# Substitutions in an antibody Fv against the methanesulfonate monooxygenase ferredoxin

The target is the ferredoxin subunit of bacterial methanesulfonate monooxygenase. The site combines hydrophobic strand residues, neighbouring loops and an acidic C-terminal tail.

Target sequence: MSWTYLCDAADVAPNSLKLVDANDIRVVVANYGSGFRAIPPICPHMEEPLDESGVIANCVLTCTKHLWAWNLISLELLGETEKPLKTYELKEEDGKLLAFIAEELTYDFEEEDDMDDDFFSKS

Starting Fv: VH: QVQLVQSGAEVKKPGASVKVSCKASGYTFTKHYMHWVRQAPGQGLEWMGYIRPSDGLTKYNEKFKGKATMTSDTSASTAYMELSSLRSDDTAVYYCARRGRDDAYWAYWGQGTTVTVSS VL: DIVMTQSPSTLSASVGDRVTITCKASQSVFRILAWYQQKPGKAPKLLISDASSLMSGVPSRFSGSGSGTEFTLTISSLQPDDFATYFCQQLFPIPRTFGQGTKLEIK

This is the structural model for those sequences.
């Protein structure tokens, strides 16, 4: 496999996420201000789209649905987070962001429903 | 229905310890974190930390490290919070709380346990 | 730690009044904010999640708004059951922190 173009670095503002299509593989580019990460498009907790529900502050990506969070510099798991964030190797050449994509990175999701749990929900 | 039932009020002398329990029912105890919250008389709420009952992992608010110890007994579906070396300013109501099913917001609270530390 | 500052600390109002309570965060918490009602001797009751989403069973006269650093809780027509203390809470970073509370009293 080879280095695949994702987007221009300038297309992703600081503290933002951009969903891109890289040869039929969906990738999210995260700009945490002092650097970039290329990650799978969904939260490792559940199938929550990170370009919609993700926020970045102080180099930390947080998925706002269940508040799983990762430091984007160290990849340390923060708070109640139980699974690591997978990443593609990333480089910048001539203002372009490229990822080394040997295979599509995916997560295994176990059934998380607690059917003996409460019926409480948002109105 | 999710219920969190806490142990009864405690009166302790300075230097003693106290262990507050929070018995959970209506859900699979090991599938949810349990949070502990302190409220001193006439005061606001302070998050103390949490325990993950599945493996006993804890995270403490730095303010309460060395003061509070959180444990759980999965066979009894019960979380515990122990306070050591009690001082009069540890007098407070202590709550356990759990997040709601669909988000991270704390929908379920125990009734509170009053701990009074007096000489 | 993110400091949550509520205003006012005490609010006196009459049944039927429209009241607004403000919560300010020392840094952005995006929309990751809750409002609670607490009556004397009772645990806090979650009213609003995600800054503006009413919890099931909460009367529609309660509403929340805001994002980032400034948030409001509004009661459009105050009822006798609404006299209580109200807290905001941010759940963005650890430690989770609460506002100091707003006591809503009958005038």
């Amino acid at each position: 496999m080879s280095w695949t173009y994702l987007c221009d670095a300038a297309d992703v503002a600081p503290n933002s996420l951009k969903l891109v299509d890289a040869n039929d593989i969906r990738v999210v580019v995260a700009n945490y201000g002092s650097g970039f990460r290329a990650i799978p498009p969904i939260c490792p907790h559940m199938e929550e789209p990170l370009d919609e529900s993700g926020v970045i502050a102080n180099c930390v990506l947080t998925c706002t649905k269940h508040l799983w969070a990762w430091n984007l510099i160290s990849l340390e798991l923060l708070g109640e987070t139980e699974k690591p964030l997978k990443t593609y190797e990333l480089k910048e050449e001539d203002g372009k962001l490229l990822a080394f994509i040997a295979e599509e990175l995916t997560y295994d999701f176990e059934e998380e429903d607690d059917m003996d749990d409460d019926f409480f929900s948002k109105s | 229905q999710v219920q969190l039932v806490q142990s009864g009020a405690e009166v302790k002398k300075p230097g003693a310890s106290v262990k507050v329990s929070c018995k959970a029912s209506g859900y699979t105890f090991t599938k949810h974190y349990m949070h502990w919250v302190r409220q001193a008389p006439g005061q606001g709420l302070e998050w103390m930390g949490y325990i993950r009952p599945s493996d006993g992992l804890t995270k403490y608010n730095e303010k309460f490290k060395g003061k509070a110890t959180m444990t759980s007994d999965t066979s009894a579906s019960t979380a515990y919070m122990e306070l050591s070396s009690l001082r009069s300013d540890d007098t407070a109501v202590y709550y356990c709380a759990r997040r709601g099913r669909d988000d991270a917001y704390w929908a379920y609270w125990g009734q509170g346990t009053t701990v009074t530390v007096s000489s | 730690d993110i400091v949550m500052t509520q205003s006012p600390s005490t609010l006196s109002a009459s049944v039927g009044d429209r009241v607004t309570i403000t919560c300010k965060a020392s840094q952005s918490v995006f929309r990751i904010l809750a409002w609670y009602q607490q009556k004397p001797g009772k645990a806090p009751k979650l009213l609003i999640s995600d800054a503006s989403s009413l919890m099931s069973g909460v009367p529609s006269r309660f509403s929340g708004s805001g994002s980032g650093t400034e948030f409001t809780l509004t009661i459009s027509s105050l009822q006798p059951d609404d006299f209580a203390t109200y807290f905001c809470q941010q759940l963005f970073p650890i430690p989770r922190t609460f506002g100091q509370g707003t006591k809503l009293e009958i005038k």

All structures and binding outcomes here come from computation rather than measurement. Numbering is sequential along each chain. Binder residues are marked heavy or light, and all others belong to the target. Each variant is built on and compared with the working design, the best so far.

## Heavy p.Tyr27Asn

Does heavy p.Tyr27Asn strengthen or weaken the modelled complex?

Result: Weakens it. Heavy Tyr27 in CDR-H1 rests against Asp117 in the target's tail. Asparagine may be too small to replace the ring, though the variant has no reliable pose in which to check this. Tyrosine stays.

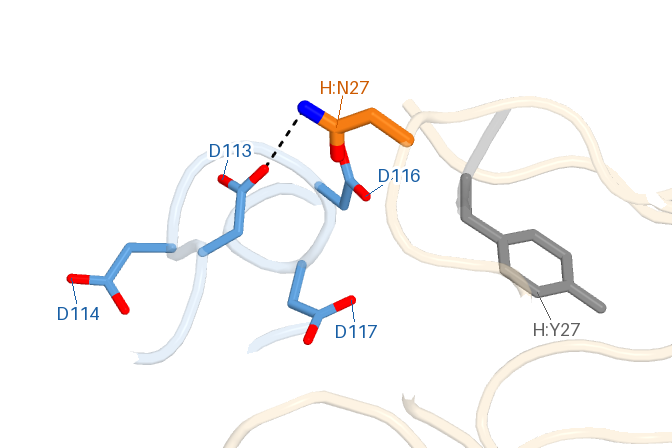
Heavy p.Tyr27Asn, with the old side chain gray, the new one orange and target residues, including Asp116 and Asp117, blue. Only one of the repeated predictions is pictured each time, with dashes for its possible hydrogen bonds; some don't hold up in repeat predictions, and the text doesn't count them.

## Heavy p.Ala104Val

Is heavy p.Ala104Val expected to increase affinity?

Result: No; a decrease is expected. Heavy Ala104 in CDR-H3 fits against His66 and Leu67, and with valine the binder cannot be placed confidently. The space may be too tight for a branched side chain, and alanine is retained.

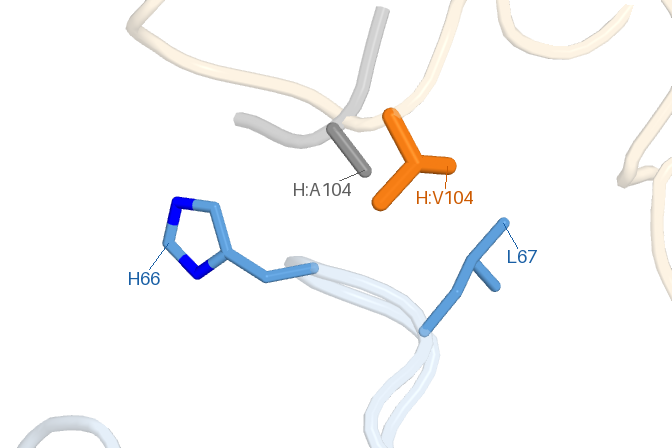
Heavy p.Ala104Val beside target His66 and Leu67.

## Heavy p.Trp106Phe and light p.Leu91Ala

Tighter or looser predicted binding after heavy p.Trp106Phe with light p.Leu91Ala?

Result: Neither, really. Neither ring at heavy position 106 in CDR-H3 keeps steady contact with the target, and light position 91 in CDR-L3 only grazes Leu67 either way. Elsewhere, heavy His32 gains a hydrogen bond to Asp114 and heavy Arg99 engages Glu80 and the His66 backbone, while heavy Ala104 leaves His66. Neither substitution is kept.

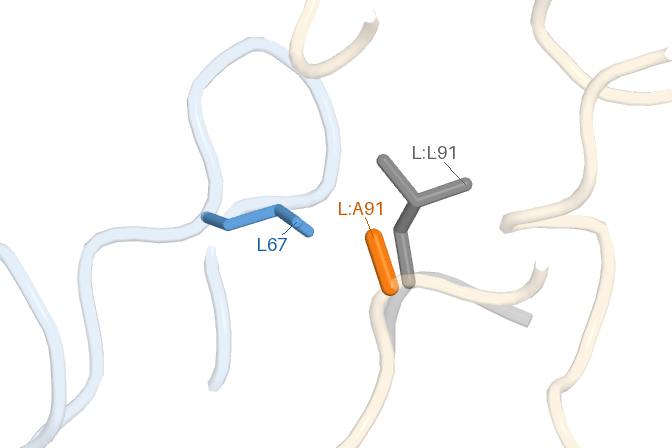
Light p.Leu91Ala beside target Leu67.

## Light p.Leu91Trp

If you try light p.Leu91Trp, what would you anticipate for binding?

Result: Essentially no predicted change. The larger ring packs against Leu67, which leucine only brushes. Heavy His35 also settles against Glu80, and heavy Arg99 again reaches Glu80 and the His66 backbone. These added contacts bring no evident benefit, so leucine stays.

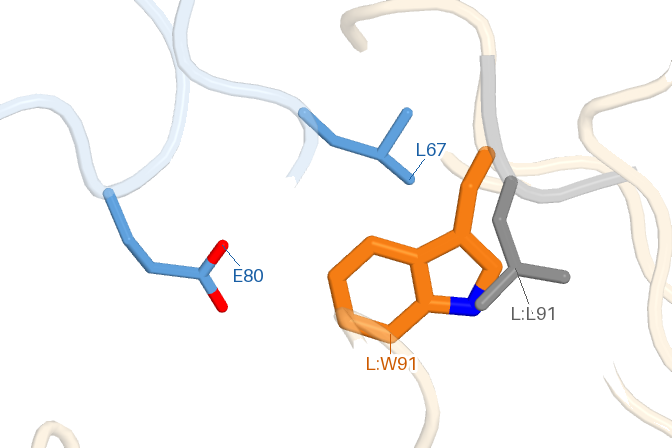
Light p.Leu91Trp with target Leu67 and Glu80.

## Light p.Ser56Thr and p.Phe92Trp

Do light p.Ser56Thr and p.Phe92Trp strengthen or weaken the computed complex?

Result: They weaken it greatly. In the working design, light Ser56 in CDR-L2 bonds backbone to backbone with Ser121, and light Phe92 in CDR-L3 lies on Ala57 and Thr62. The variant yields no trustworthy pose. Tryptophan may be too bulky here, but either substitution could be responsible, and both are dropped.

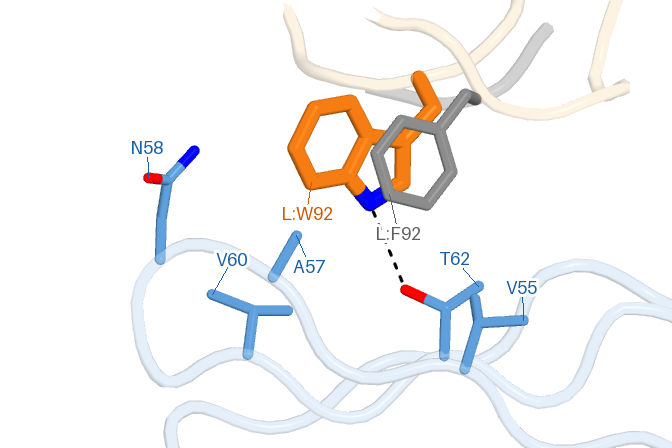
Light p.Phe92Trp near target Val55, Ala57 and Thr62.

## Light p.Phe92Val

Is light p.Phe92Val expected to raise affinity?

Result: No; a drop is expected, and valine is not kept. Its contacts cannot be read because the pose is uncertain. Short and branched near the backbone, it may fail to reach the Ala57 and Thr62 surface that phenylalanine covers.

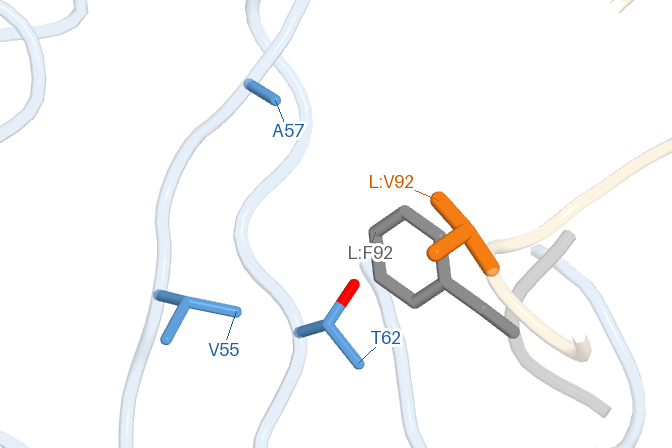
Light p.Phe92Val with target Val55, Ala57 and Thr62.

## Heavy p.Tyr27Lys and light p.Met55Leu

Tighter or looser modelled binding after heavy p.Tyr27Lys with light p.Met55Leu?

Result: Looser. The pair replaces the ring lying on Asp117 and the CDR-L2 methionine lying on Phe120, and no dependable pose emerges. Lysine might seem suited to an acidic tail, but its effect cannot be separated from that of leucine. Both are set aside.

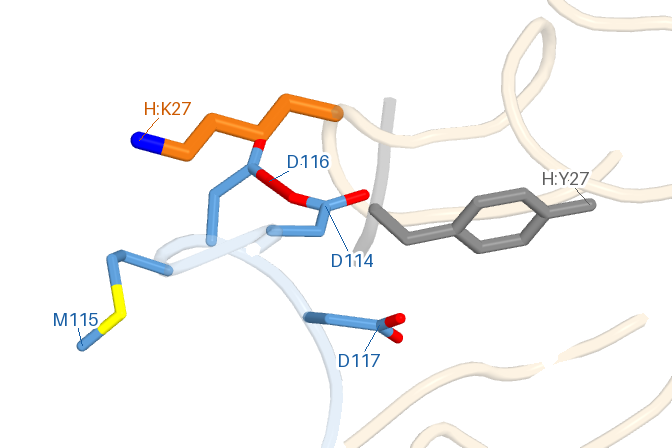
Heavy p.Tyr27Lys, overlaid on the earlier design's pose, with target Asp114 through Asp117.

## Light p.Leu91Lys

What would you anticipate for binding with light p.Leu91Lys?

Result: A predicted decline. Leucine skims Leu67, whereas the lysine variant has no well-defined placement. Since variants with alanine or tryptophan here are tolerated, charge beside a hydrophobic residue is a likelier problem than size. The working design is unchanged.

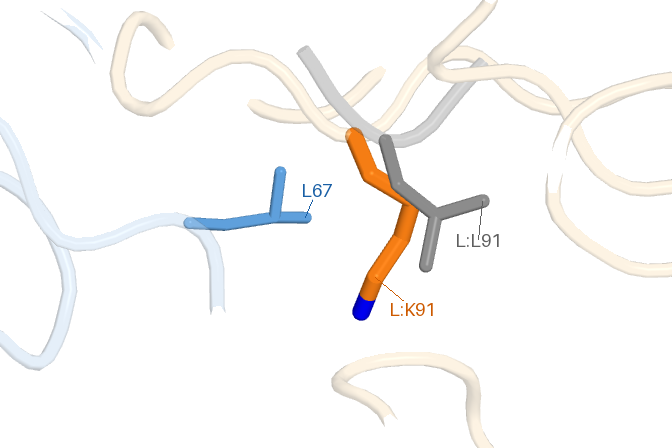
Light p.Leu91Lys beside target Leu67.

## Light p.Phe92Leu

Does light p.Phe92Leu strengthen or weaken the predicted complex?

Result: Strengthens it, and light Leu92 joins the working design. Leucine keeps the packing against Thr62 but gives up Ala57. Also lost are heavy Tyr50 against Glu80, heavy Ala104 against His66 and the salt bridge from heavy Arg52 to Glu82, so the contacts do not explain the gain. Leucine may offer more reach than valine with less bulk than a ring.

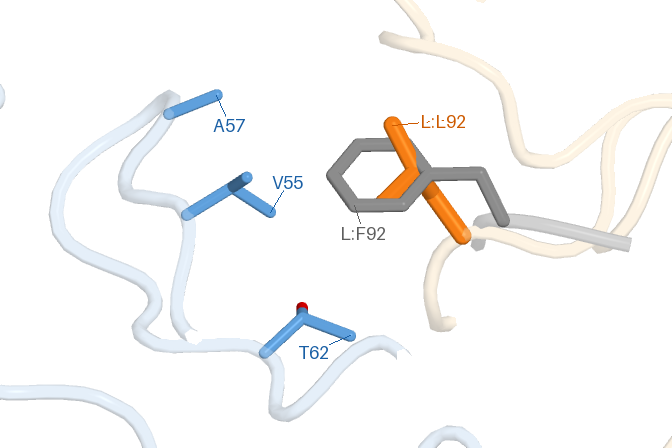
Light p.Phe92Leu with target Val55, Ala57 and Thr62.

## Heavy p.Tyr33Asn

Is heavy p.Tyr33Asn expected to increase affinity?

Result: No; little change is expected. Heavy Tyr33 in CDR-H1 spans Glu80 and Glu82, while asparagine meets only Glu80. Light Ile94 picks up contact with Asn58. The ring appears dispensable in this setting, but tyrosine remains.

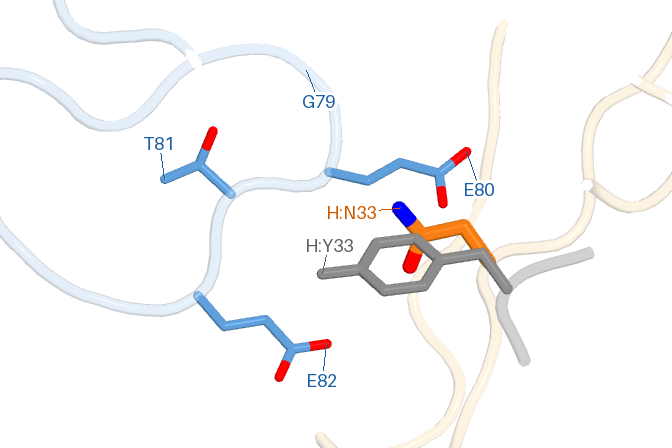
Heavy p.Tyr33Asn with target Gly79 through Glu82.

## Heavy p.His32Lys

Tighter or looser computed binding after heavy p.His32Lys?

Result: Neither, really. Heavy His32 in CDR-H1 has only glancing contact with Asp116. Lysine forms a salt bridge with Asp114, and heavy Val2 meets Asp118. The new charge pair may do little more than repay the cost of displacing water. Histidine stays.

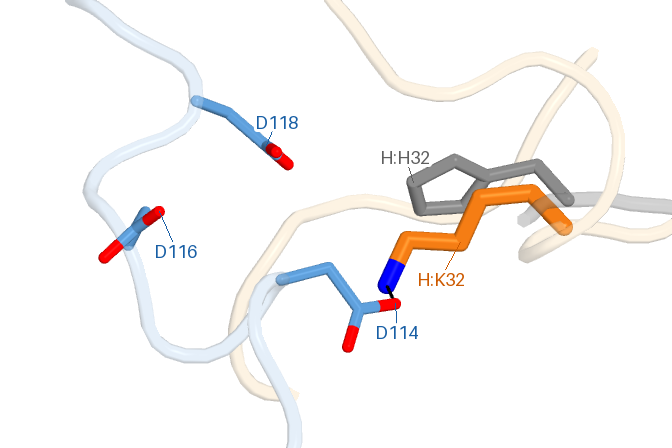
Heavy p.His32Lys with target Asp114, Asp116 and Asp118.

## Light p.Pro93Gly

If you try light p.Pro93Gly, what outcome would you anticipate?

Result: A predicted improvement in binding, and glycine is carried forward. Light Pro93 in CDR-L3 leans on Leu78, whereas glycine makes no lasting target contact. Meanwhile, heavy Tyr50 regains Glu80 and heavy Ala104 regains His66. A more flexible loop may let the rest of the interface settle.

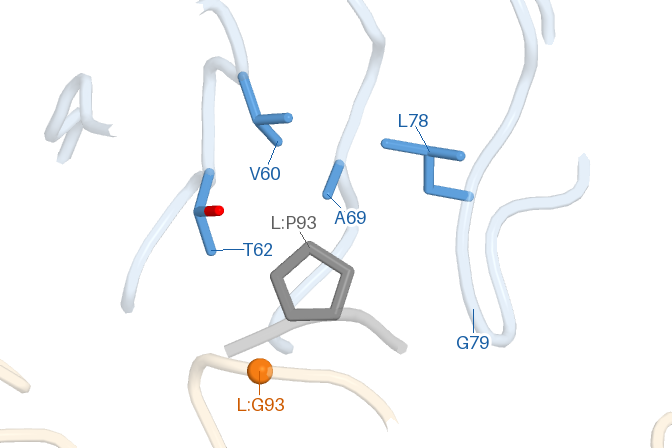
Light p.Pro93Gly near target Thr62, Leu78 and Gly79.

## Light p.Ile94Leu and p.Arg96Trp

Do light p.Ile94Leu and p.Arg96Trp strengthen or weaken the modelled complex?

Result: They strengthen it, and both CDR-L3 substitutions are kept. Beforehand, light Ile94 covers Gly79 and light Arg96 scarcely reaches Glu80. Afterwards, light Trp96 covers Gly79 and light Leu94 only grazes it. The pose shifts: heavy Arg99 gains packing and a salt bridge with Glu80, while heavy Tyr33 loses its hydrogen bond to the Glu80 backbone and heavy Tyr50 its packing on that residue. Glycine's exposed backbone plausibly suits a flat ring, though neither substitution can be credited alone.

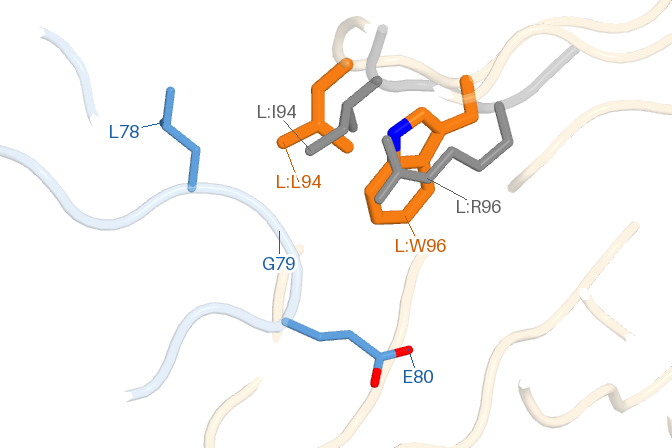
Light p.Ile94Leu and p.Arg96Trp with target Leu78, Gly79 and Glu80.

## Heavy p.Ala107Ile and light p.Leu54Thr

Are heavy p.Ala107Ile and light p.Leu54Thr expected to raise affinity?

Result: No; it is expected to stay about the same. Heavy Ala107 in CDR-H3 has no stable target contact, and isoleucine merely brushes Ser121. In CDR-L2, light Thr54 keeps a hydrogen bond from its backbone to Ser123 but loses the backbone-to-backbone pairing. A new hydrogen bond from light Ser49 to Lys122 may compensate. Neither substitution is adopted.

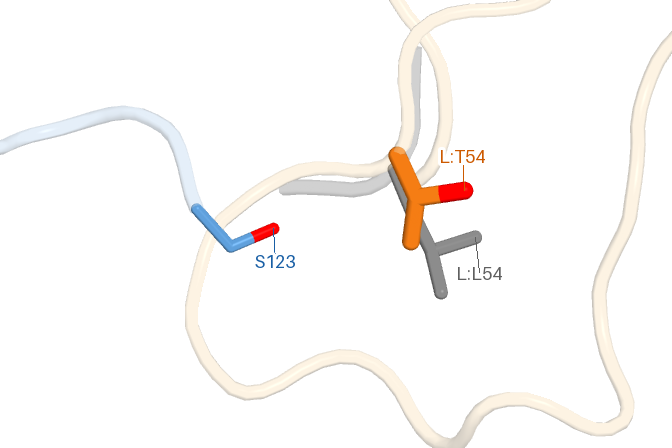
Light p.Leu54Thr beside target Ser123.

## Heavy p.Tyr33Arg

Tighter or looser predicted binding after heavy p.Tyr33Arg?

Result: Much looser, so tyrosine stays. Arginine still lies against Glu80 and swaps tyrosine's packing on Glu82 for a salt bridge. Heavy Arg52 also pairs with Glu82, while heavy Tyr50 loses its packing on Gly79. These contacts do not readily explain so large a decline. Since neutral asparagine is tolerated in an earlier working design, crowding of positive charges is one possibility.

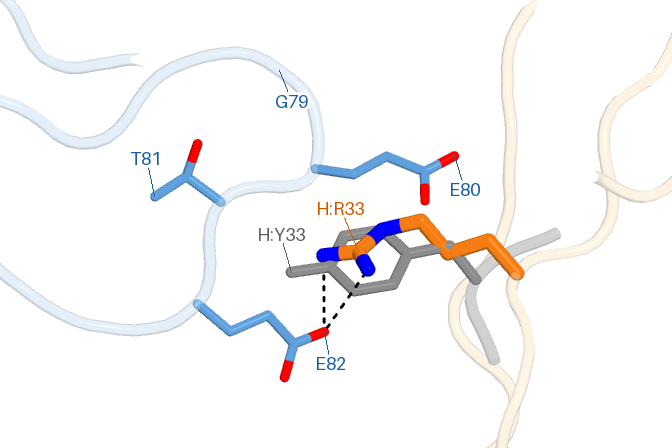
Heavy p.Tyr33Arg with target Gly79 through Glu82.

## What does this target want from a binder?

The best design overall carries light p.Phe92Leu, p.Pro93Gly, p.Ile94Leu and p.Arg96Trp. It is predicted to bind far better than the start, with a confidently modelled interface.

Final Fv: VH: QVQLVQSGAEVKKPGASVKVSCKASGYTFTKHYMHWVRQAPGQGLEWMGYIRPSDGLTKYNEKFKGKATMTSDTSASTAYMELSSLRSDDTAVYYCARRGRDDAYWAYWGQGTTVTVSS VL: DIVMTQSPSTLSASVGDRVTITCKASQSVFRILAWYQQKPGKAPKLLISDASSLMSGVPSRFSGSGSGTEFTLTISSLQPDDFATYFCQQLLGLPWTFGQGTKLEIK

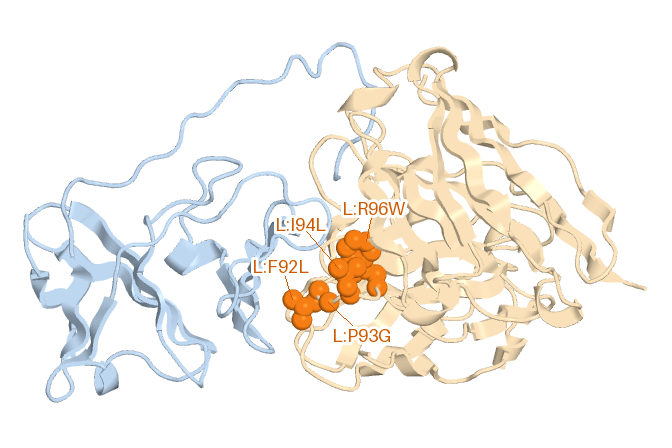
The whole final complex, with the target pale blue, the binder pale orange and side chains that differ from the start as orange spheres.

The predictions favor nonpolar cover for the strands, with light Phe30 on Val55 and Ala57, and light Ile32, light Leu91 and a small heavy Ala104 around Leu67. The loop from Gly79 to Glu82 takes rings from heavy Tyr33, heavy Tyr50 and light Trp96, while heavy His35 and Arg99 supply polar partners for Glu80. Along the tail, aromatic heavy Tyr27 meets Asp117, heavy Arg98 and Tyr108 hold Asp118, and the backbone of light Leu54 bonds to Ser123.

In CDR-L3, they favor leucine at light 92, glycine at light 93, and leucine and tryptophan together at light 94 and 96. They disfavor asparagine at heavy 27, valine at heavy 104 or light 92, and positive charge at light 91 or heavy 33. Even on this acidic site, an added salt bridge does not assure tighter predicted binding.